Fitting a minibinder to a strand and helix of a bacterial DUF1818 protein

An exposed beta strand offers backbone hydrogen bonds, but a partner that takes them must also accommodate the surrounding side chains. On this target, a bacterial DUF1818 domain-containing protein, the strand lies beside a helix, and together they present a mixture of charged, polar and nonpolar groups.

The target sequence: MERLIKSGVGWRIGWNPHAAEYKGLIGTDDWAIELTEAELNEFCRLLAQLADTMKQLTAELMDEEKIACEAESDLLWMEVEGYPHEYSLRFILNTGRCAEGKWNASAIPGLLQAARMLKVF

The starting minibinder, 91 residues long: MVTARISVSVEDGVIIAEVRITFDDDGRRQIIVLELPVLSPDDDDDDDDDLEWLRPRLIVIPDRDDDGETTLTIILLYPDGRTRIIRIRLQ

Structure prediction before any mutation:
Amino acid sequence: MERLIKSGVGWRIGWNPHAAEYKGLIGTDDWAIELTEAELNEFCRLLAQLADTMKQLTAELMDEEKIACEAESDLLWMEVEGYPHEYSLRFILNTGRCAEGKWNASAIPGLLQAARMLKVF
Amino acid sequence: MVTARISVSVEDGVIIAEVRITFDDDGRRQIIVLELPVLSPDDDDDDDDDLEWLRPRLIVIPDRDDDGETTLTIILLYPDGRTRIIRIRLQ
């Protein structure tokens, strides 16, 4: 199986099945963080959950109403903040490395689409 | 089972409604914060005491469906009798 990297303006996400431990990659144009398989799967899962919540709130809230949604598990903490149709993403690894990252709102549609395609694998 | 804890405050004409959700089956947590501007059709600004009358009561009803998915109904009951209902589905 070959290495897979998807990217767009302000985001990257990747999978390298040949790596010994850190098979996942997430980041932006300026930085990247290596993740274990479990960490990458959880990143994609929580992102999809928060994005789904934001999508549902689009139908319920006015354009000028703001939202922050957080989700946490044993592996990581994640937050989306902004408006239902235009929000940024933050995450923090809860596993020993204490890594954190942030994506601007413009990166979210592409990152979300790519993360959903990786879960198919 | 899902447990929800709620709080509401009003600051500078913005309602801040916070819902903290705990999923008992795996212990994960989710927090939803809504910032809802208070828009008055009458823009009379001579009553600072009106902020107390703008504070809604917040009711959150979690309900688990047959498939094990949780629906969260968030109800805002305003002192003037207005009601706002927000429904979302949690994974």

The binder's third strand pairs with the target strand running from Lys66 to Glu72, while its sixth strand lies against the target helix around Gln56, Leu57 and Glu60. All structures here, and all verdicts on whether binding rises, falls or holds, come from computation rather than measurement. Every replacement is in the binder, and each mutant is built from and compared with the working design, the best one so far.

1. For Gln30Met, the call is improved predicted binding. Gln30, on the third strand, only grazes target Leu50, Thr53 and Glu70, whereas methionine packs against target Ala71. A flexible nonpolar chain probably suits this spot between helix and strand better than an amide that has no steady hydrogen-bond partner. Met30 enters the working design.

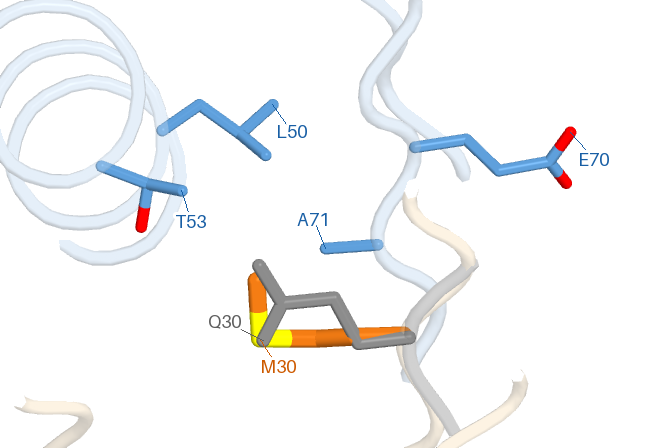
Gln30Met near Leu50, Thr53, Glu70 and Ala71, with the old side chain in gray, the new one in orange and target residues in blue. The close-ups each come from a single predicted structure, whose polar contacts are dashed; the description keeps to bonds found in a majority of the models.

2. Assuming the binder acquires Arg84Asn and Ile88His, the complex is predicted to be far less stable. On the sixth strand, Arg84 forms a salt bridge with target Glu65 and a hydrogen bond to the backbone of Glu60, while Ile88 packs against target Gln56 and Leu57. The mutant cannot be placed reliably, so its contacts are unknown. Losing either the long cation or the nonpolar packing could be responsible, and both original residues stay.

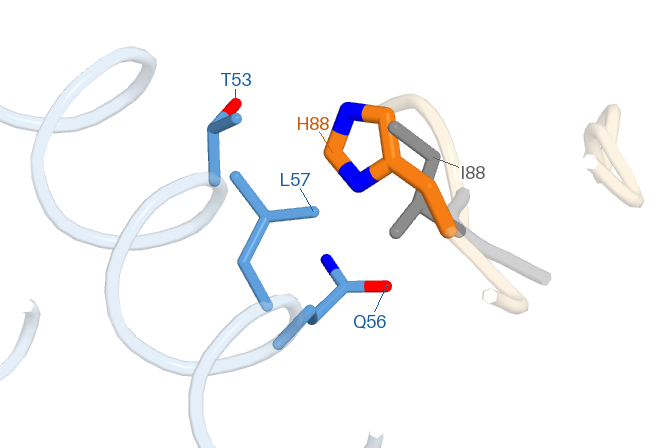
Ile88His with target Thr53, Gln56 and Leu57.

3. Adding Leu36Asn and Leu39Met should make binding much weaker, by prediction. Leu36, on the third strand, rests against target Glu65. Asparagine scarcely reaches it, and neighboring binder Pro37 loses its packing there too. Loop position 39 has no steady target contact with either residue, so suspicion falls on the shorter, polar Asn36, though neither replacement is tested alone. The pair is discarded.

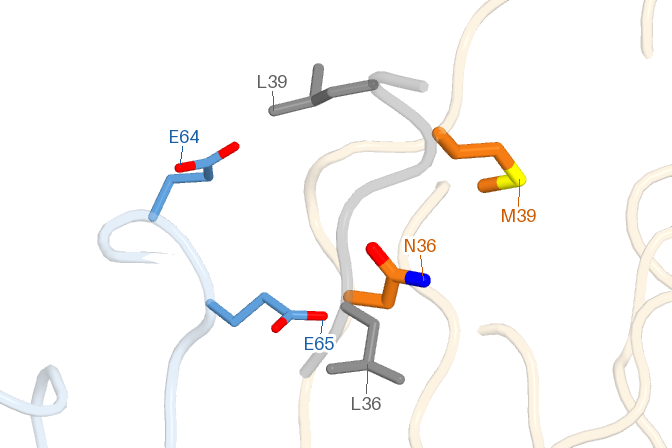
Leu36Asn and Leu39Met with target Glu64 and Glu65.

4. Consider Ile85Leu with Ile86Met, which leaves predicted binding about the same. On the sixth strand, position 85 only brushes target Glu60 before and after, and Met86 packs on that glutamate as Ile86 does. These swaps preserve both nonpolar character and contacts, and the working design stays as it is.

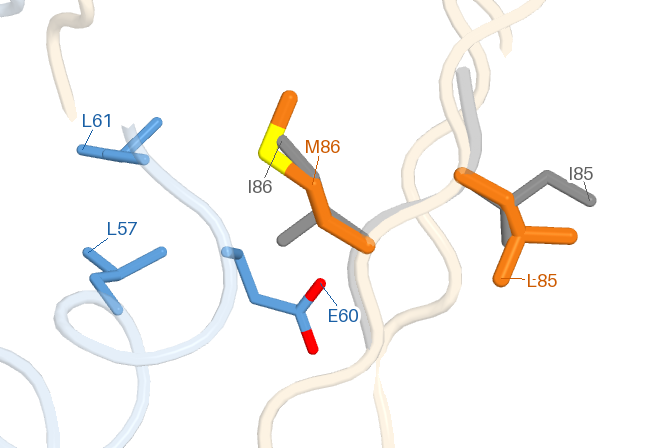
Ile86Met and Ile85Leu with target Leu57, Glu60 and Leu61.

5. For Ile88Thr with Arg89Glu, predicted binding is weakened. Thr88 still packs on target Leu57 but trades packing on Gln56 for a hydrogen bond to it. Position 89 keeps its backbone hydrogen bond to Gln56. The cost may come from putting a hydroxyl beside a leucine, from adding negative charge near an acidic surface, or from both. Neither replacement is kept.

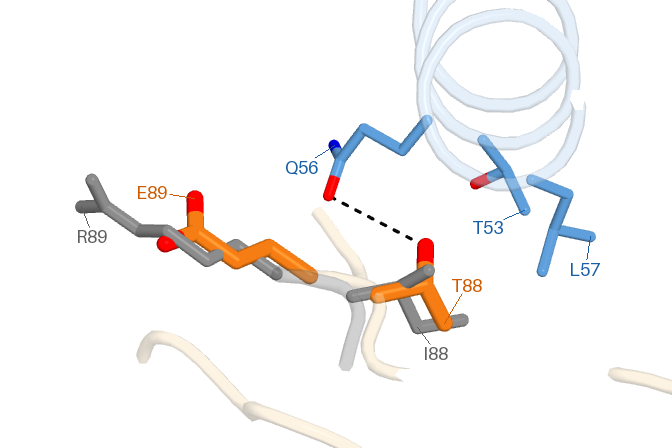
Ile88Thr and Arg89Glu with target Thr53, Gln56 and Leu57.

6. If the binder takes on Val33Leu and Arg89Thr, the modelled complex is about as stable as before. Position 33 pairs with the backbone of target Ala68, and position 89 bonds to target Gln56 through its own backbone. Both hydrogen bonds survive, as they use no binder side-chain atoms. The working design is unchanged.

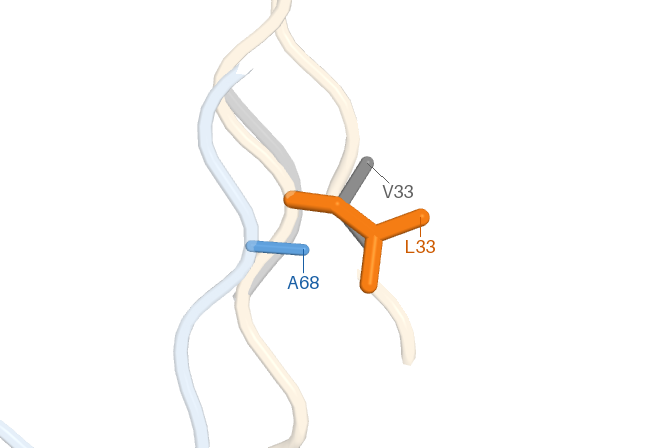
Val33Leu beside target Ala68.

7. Introducing Ile85Val and Arg89Leu is expected to make little difference to binding. Val85 skims target Glu60 just as isoleucine does, and Leu89 retains the backbone hydrogen bond to target Gln56. With threonine and leucine both tolerated at 89, the arginine's positive charge appears dispensable. This pair is not carried forward.

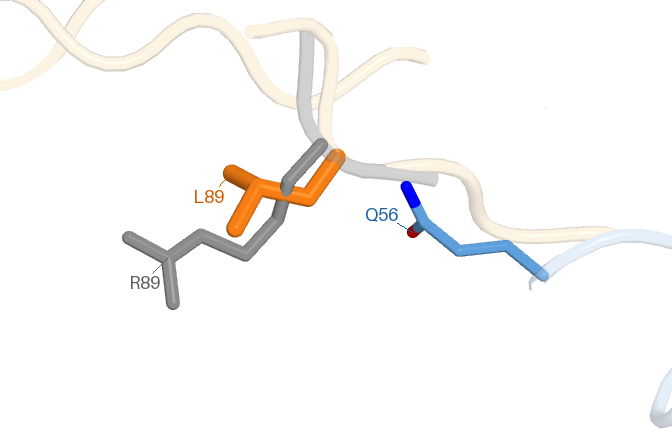
Arg89Leu beside target Gln56.

8. Take Leu34Phe with Glu35Met, a pair predicted to help binding. Leu34, on the third strand, packs only against target Ile67, but the larger phenylalanine also reaches Leu57 and Leu61. Met35 preserves the backbone pairing and packing with target Lys66 and adds contact with Ile67, which binder Ile32 now touches as well. Fuller coverage of this hydrophobic patch is the likely explanation, though the credit cannot be divided. Both replacements join the working design.

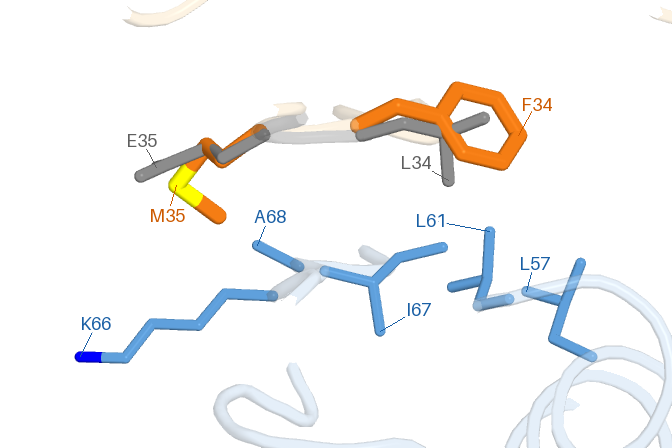
Leu34Phe and Glu35Met with target Leu57, Leu61, Lys66, Ile67 and Ala68.

9. For Gln91Arg, predicted binding is essentially unchanged. In the working design, the binder's terminal residue makes only glancing contact with target Gln49, and arginine does no more. The added charge finds no steady partner, and Gln91 stays.

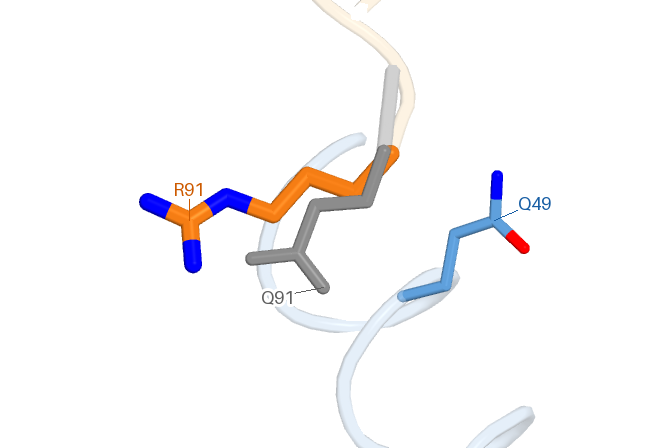
Gln91Arg beside target Gln49.

10. Supposing the binder gains Arg29Tyr and Met30Asn, the computed complex is less stable. Tyr29 keeps the backbone pairing with target Glu72, but hydrogen bonding and packing replace the salt bridge. Asn30 bonds to target Gln49 and gives up the packing on Ala71. Elsewhere, binder Arg28 loses a hydrogen bond to Gln49, and Phe34 loses contact with target Leu57. The result fits the earlier preference for methionine over an amide at 30, although the missing salt bridge may also matter. The mutant is set aside.

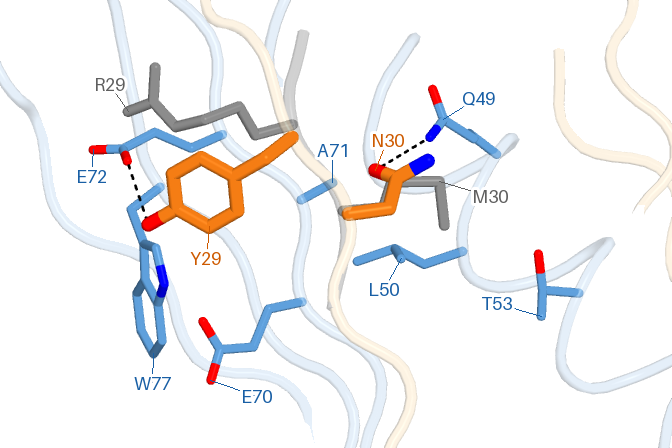
Arg29Tyr and Met30Asn with target Gln49, Leu50, Thr53, Glu70, Ala71, Glu72 and Trp77.

11. Adding Arg28Gln and Ile86His is predicted to make binding far weaker. Arg28, on the third strand, packs against and hydrogen-bonds to target Gln49, but sits near the like charge of target Arg45. Glutamine exchanges all this for a hydrogen bond to Arg45. His86 keeps contact with target Glu60 and adds Leu57. Binder Met30 and Met35 gain packing on target Thr53 and Ala68, respectively, while Ile32 loses target Ile67. These contacts do not readily explain so large a drop, though a polar ring against Leu57 may be costly. Both replacements are dropped.

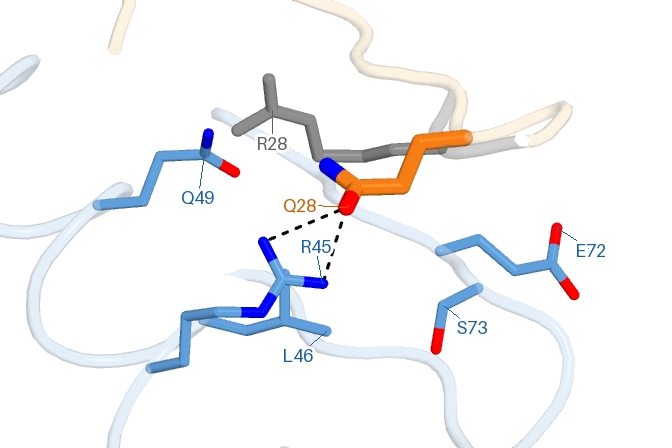
Arg28Gln with target Arg45, Leu46, Gln49, Glu72 and Ser73.

12. Now consider Ile31Val with Ile32Phe, which helps predicted binding. Val31 keeps isoleucine's backbone pairing and packing with target Glu70. Where Ile32 touches target Ile67, phenylalanine packs on Thr53 and Cys69, spanning helix and strand, although binder Phe34 loses contact with target Leu57. The bridging ring is a plausible source of the gain, but it is not tested separately. The working design takes both replacements.

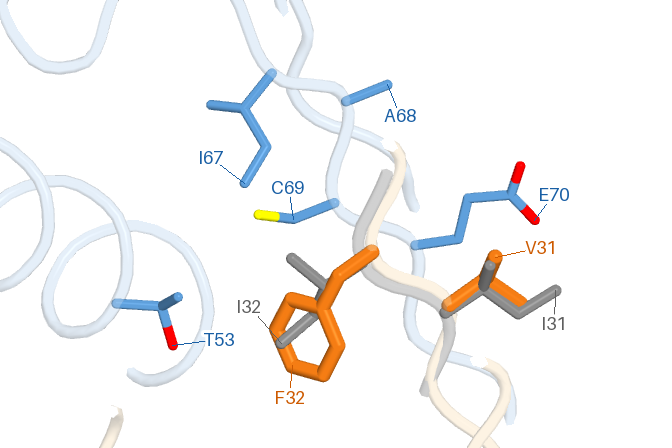
Ile32Phe and Ile31Val with target Thr53, Ile67, Ala68, Cys69 and Glu70.

13. For Ile85Thr with Arg87Thr, the prediction is roughly unchanged binding. Before and after, position 85 just grazes target Glu60, and position 87 grazes Gln56 and Glu60. These sixth-strand side chains seem too peripheral for polarity or charge to count for much. Neither is adopted.

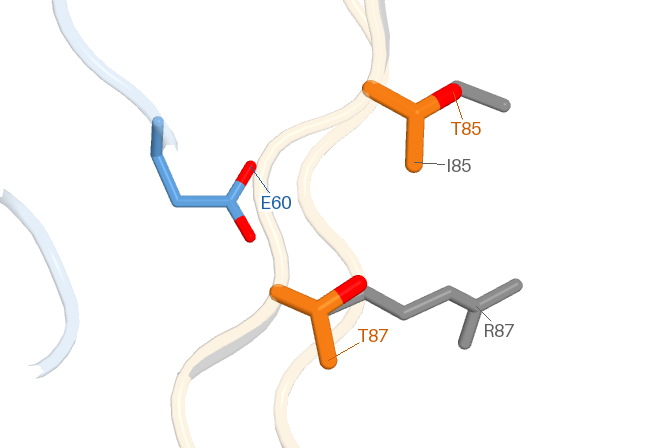
Arg87Thr and Ile85Thr near target Glu60.

14. Assuming the binder acquires Asp48Leu, the complex is expected to be about as stable as before. This position lies in the binder's first helix, where neither residue makes steady contact with the target. The new hydrophobic group has nothing on the target to pack against, and Asp48 remains.

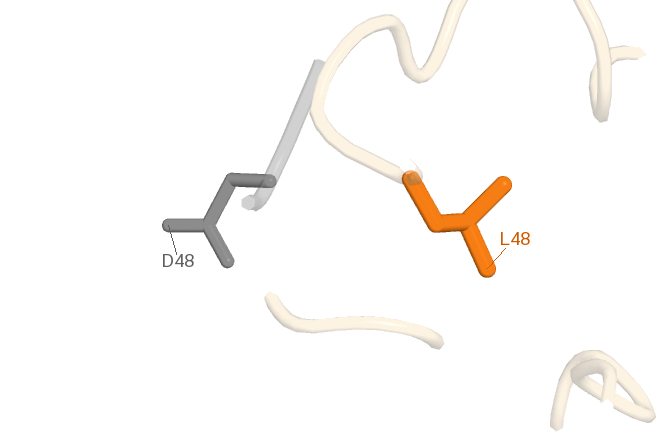
Asp48Leu, with the old binder laid onto the new pose and no target residue close enough to draw.

15. Introducing Arg28Leu and Ile88Val leaves modelled binding much as it was. Leu28 removes the like-charge pairing with target Arg45 but only brushes Leu46, Gln49, Ala71 and Glu72. Val88 packs on target Leu57 as isoleucine does. Valine resembles threonine in shape, so its tolerance hints that position 88 needs nonpolar character more than size, though the accompanying replacements differ. The working design stands.

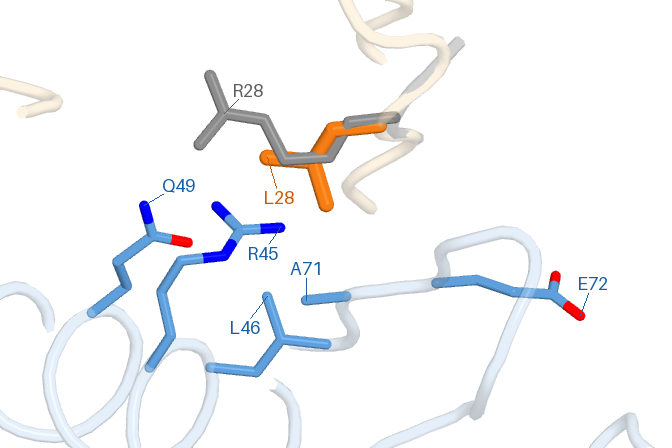
Arg28Leu with target Arg45, Leu46, Gln49, Ala71 and Glu72.

16. Take Val33His with Met35Glu, a pair predicted to hurt binding. His33 keeps the backbone pairing with target Ala68 and adds packing on it. Glu35 retains its backbone bond and packing with target Lys66, but forms no salt bridge and loses Ile67. This is consistent with methionine contributing to the gain in mutant 8, although the histidine could also be at fault. Neither replacement is retained.

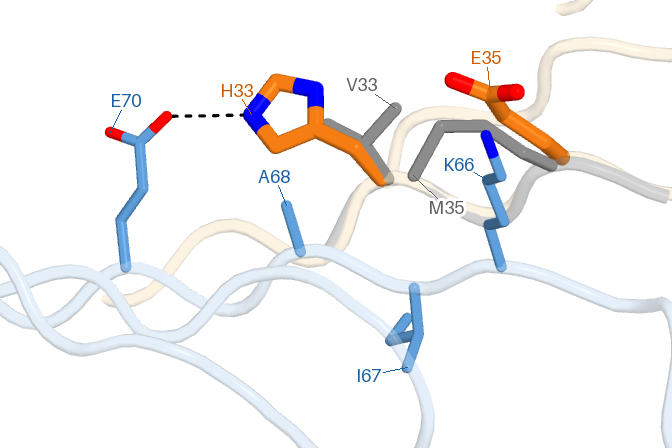
Met35Glu and Val33His with target Lys66, Ile67, Ala68 and Glu70.

The best design overall is mutant 12, which carries Gln30Met, Ile31Val, Ile32Phe, Leu34Phe and Glu35Met. Its interface is modelled with confidence, and its predicted binding is far better than that of the starting design.

The final sequence: MVTARISVSVEDGVIIAEVRITFDDDGRRMVFVFMLPVLSPDDDDDDDDDLEWLRPRLIVIPDRDDDGETTLTIILLYPDGRTRIIRIRLQ

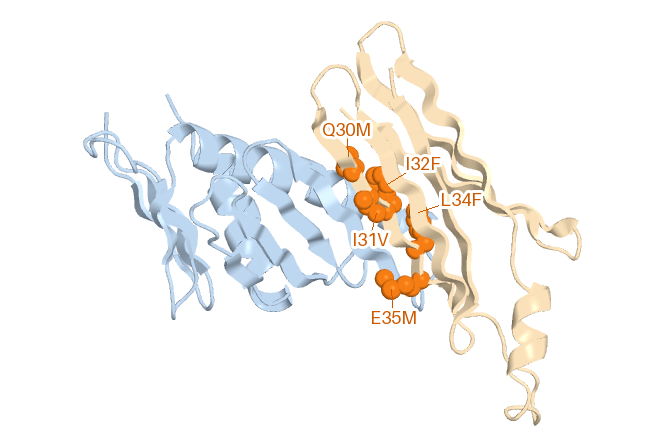
The whole final complex, with the target in pale blue, the binder in pale orange and side chains that differ from the start as orange spheres.

For this target, the predictions favor a paired strand carrying substantial nonpolar side chains. Binder positions 29, 31, 33 and 35 supply backbone hydrogen bonds to target Glu72, Glu70, Ala68 and Lys66. Between them, the favored residues are methionine at 30 against target Ala71, phenylalanine at 32 against Thr53 and Cys69, and phenylalanine at 34 against Leu61 and Ile67. Methionine at 35 adds further cover for Ile67, and binder Leu36 and Pro37 rest on the target loop at Glu65.

Along the target helix, the predictions favor isoleucine or methionine at binder position 86, against Glu60, and isoleucine or valine at 88, against Leu57. Binder Arg29 and Arg84, which form salt bridges with target Glu72 and Glu65, are best retained, though neither is tested alone. Binder positions 28, 48, 85, 87, 89 and 91 tolerate at least some change, with no clear gain. The main thing to avoid is a polar or charged residue at nonpolar packing positions 30, 35, 36, 86 and 88. Each such replacement comes paired with another, but every mutant that introduces one is predicted to bind more weakly, even when it gains a hydrogen bond.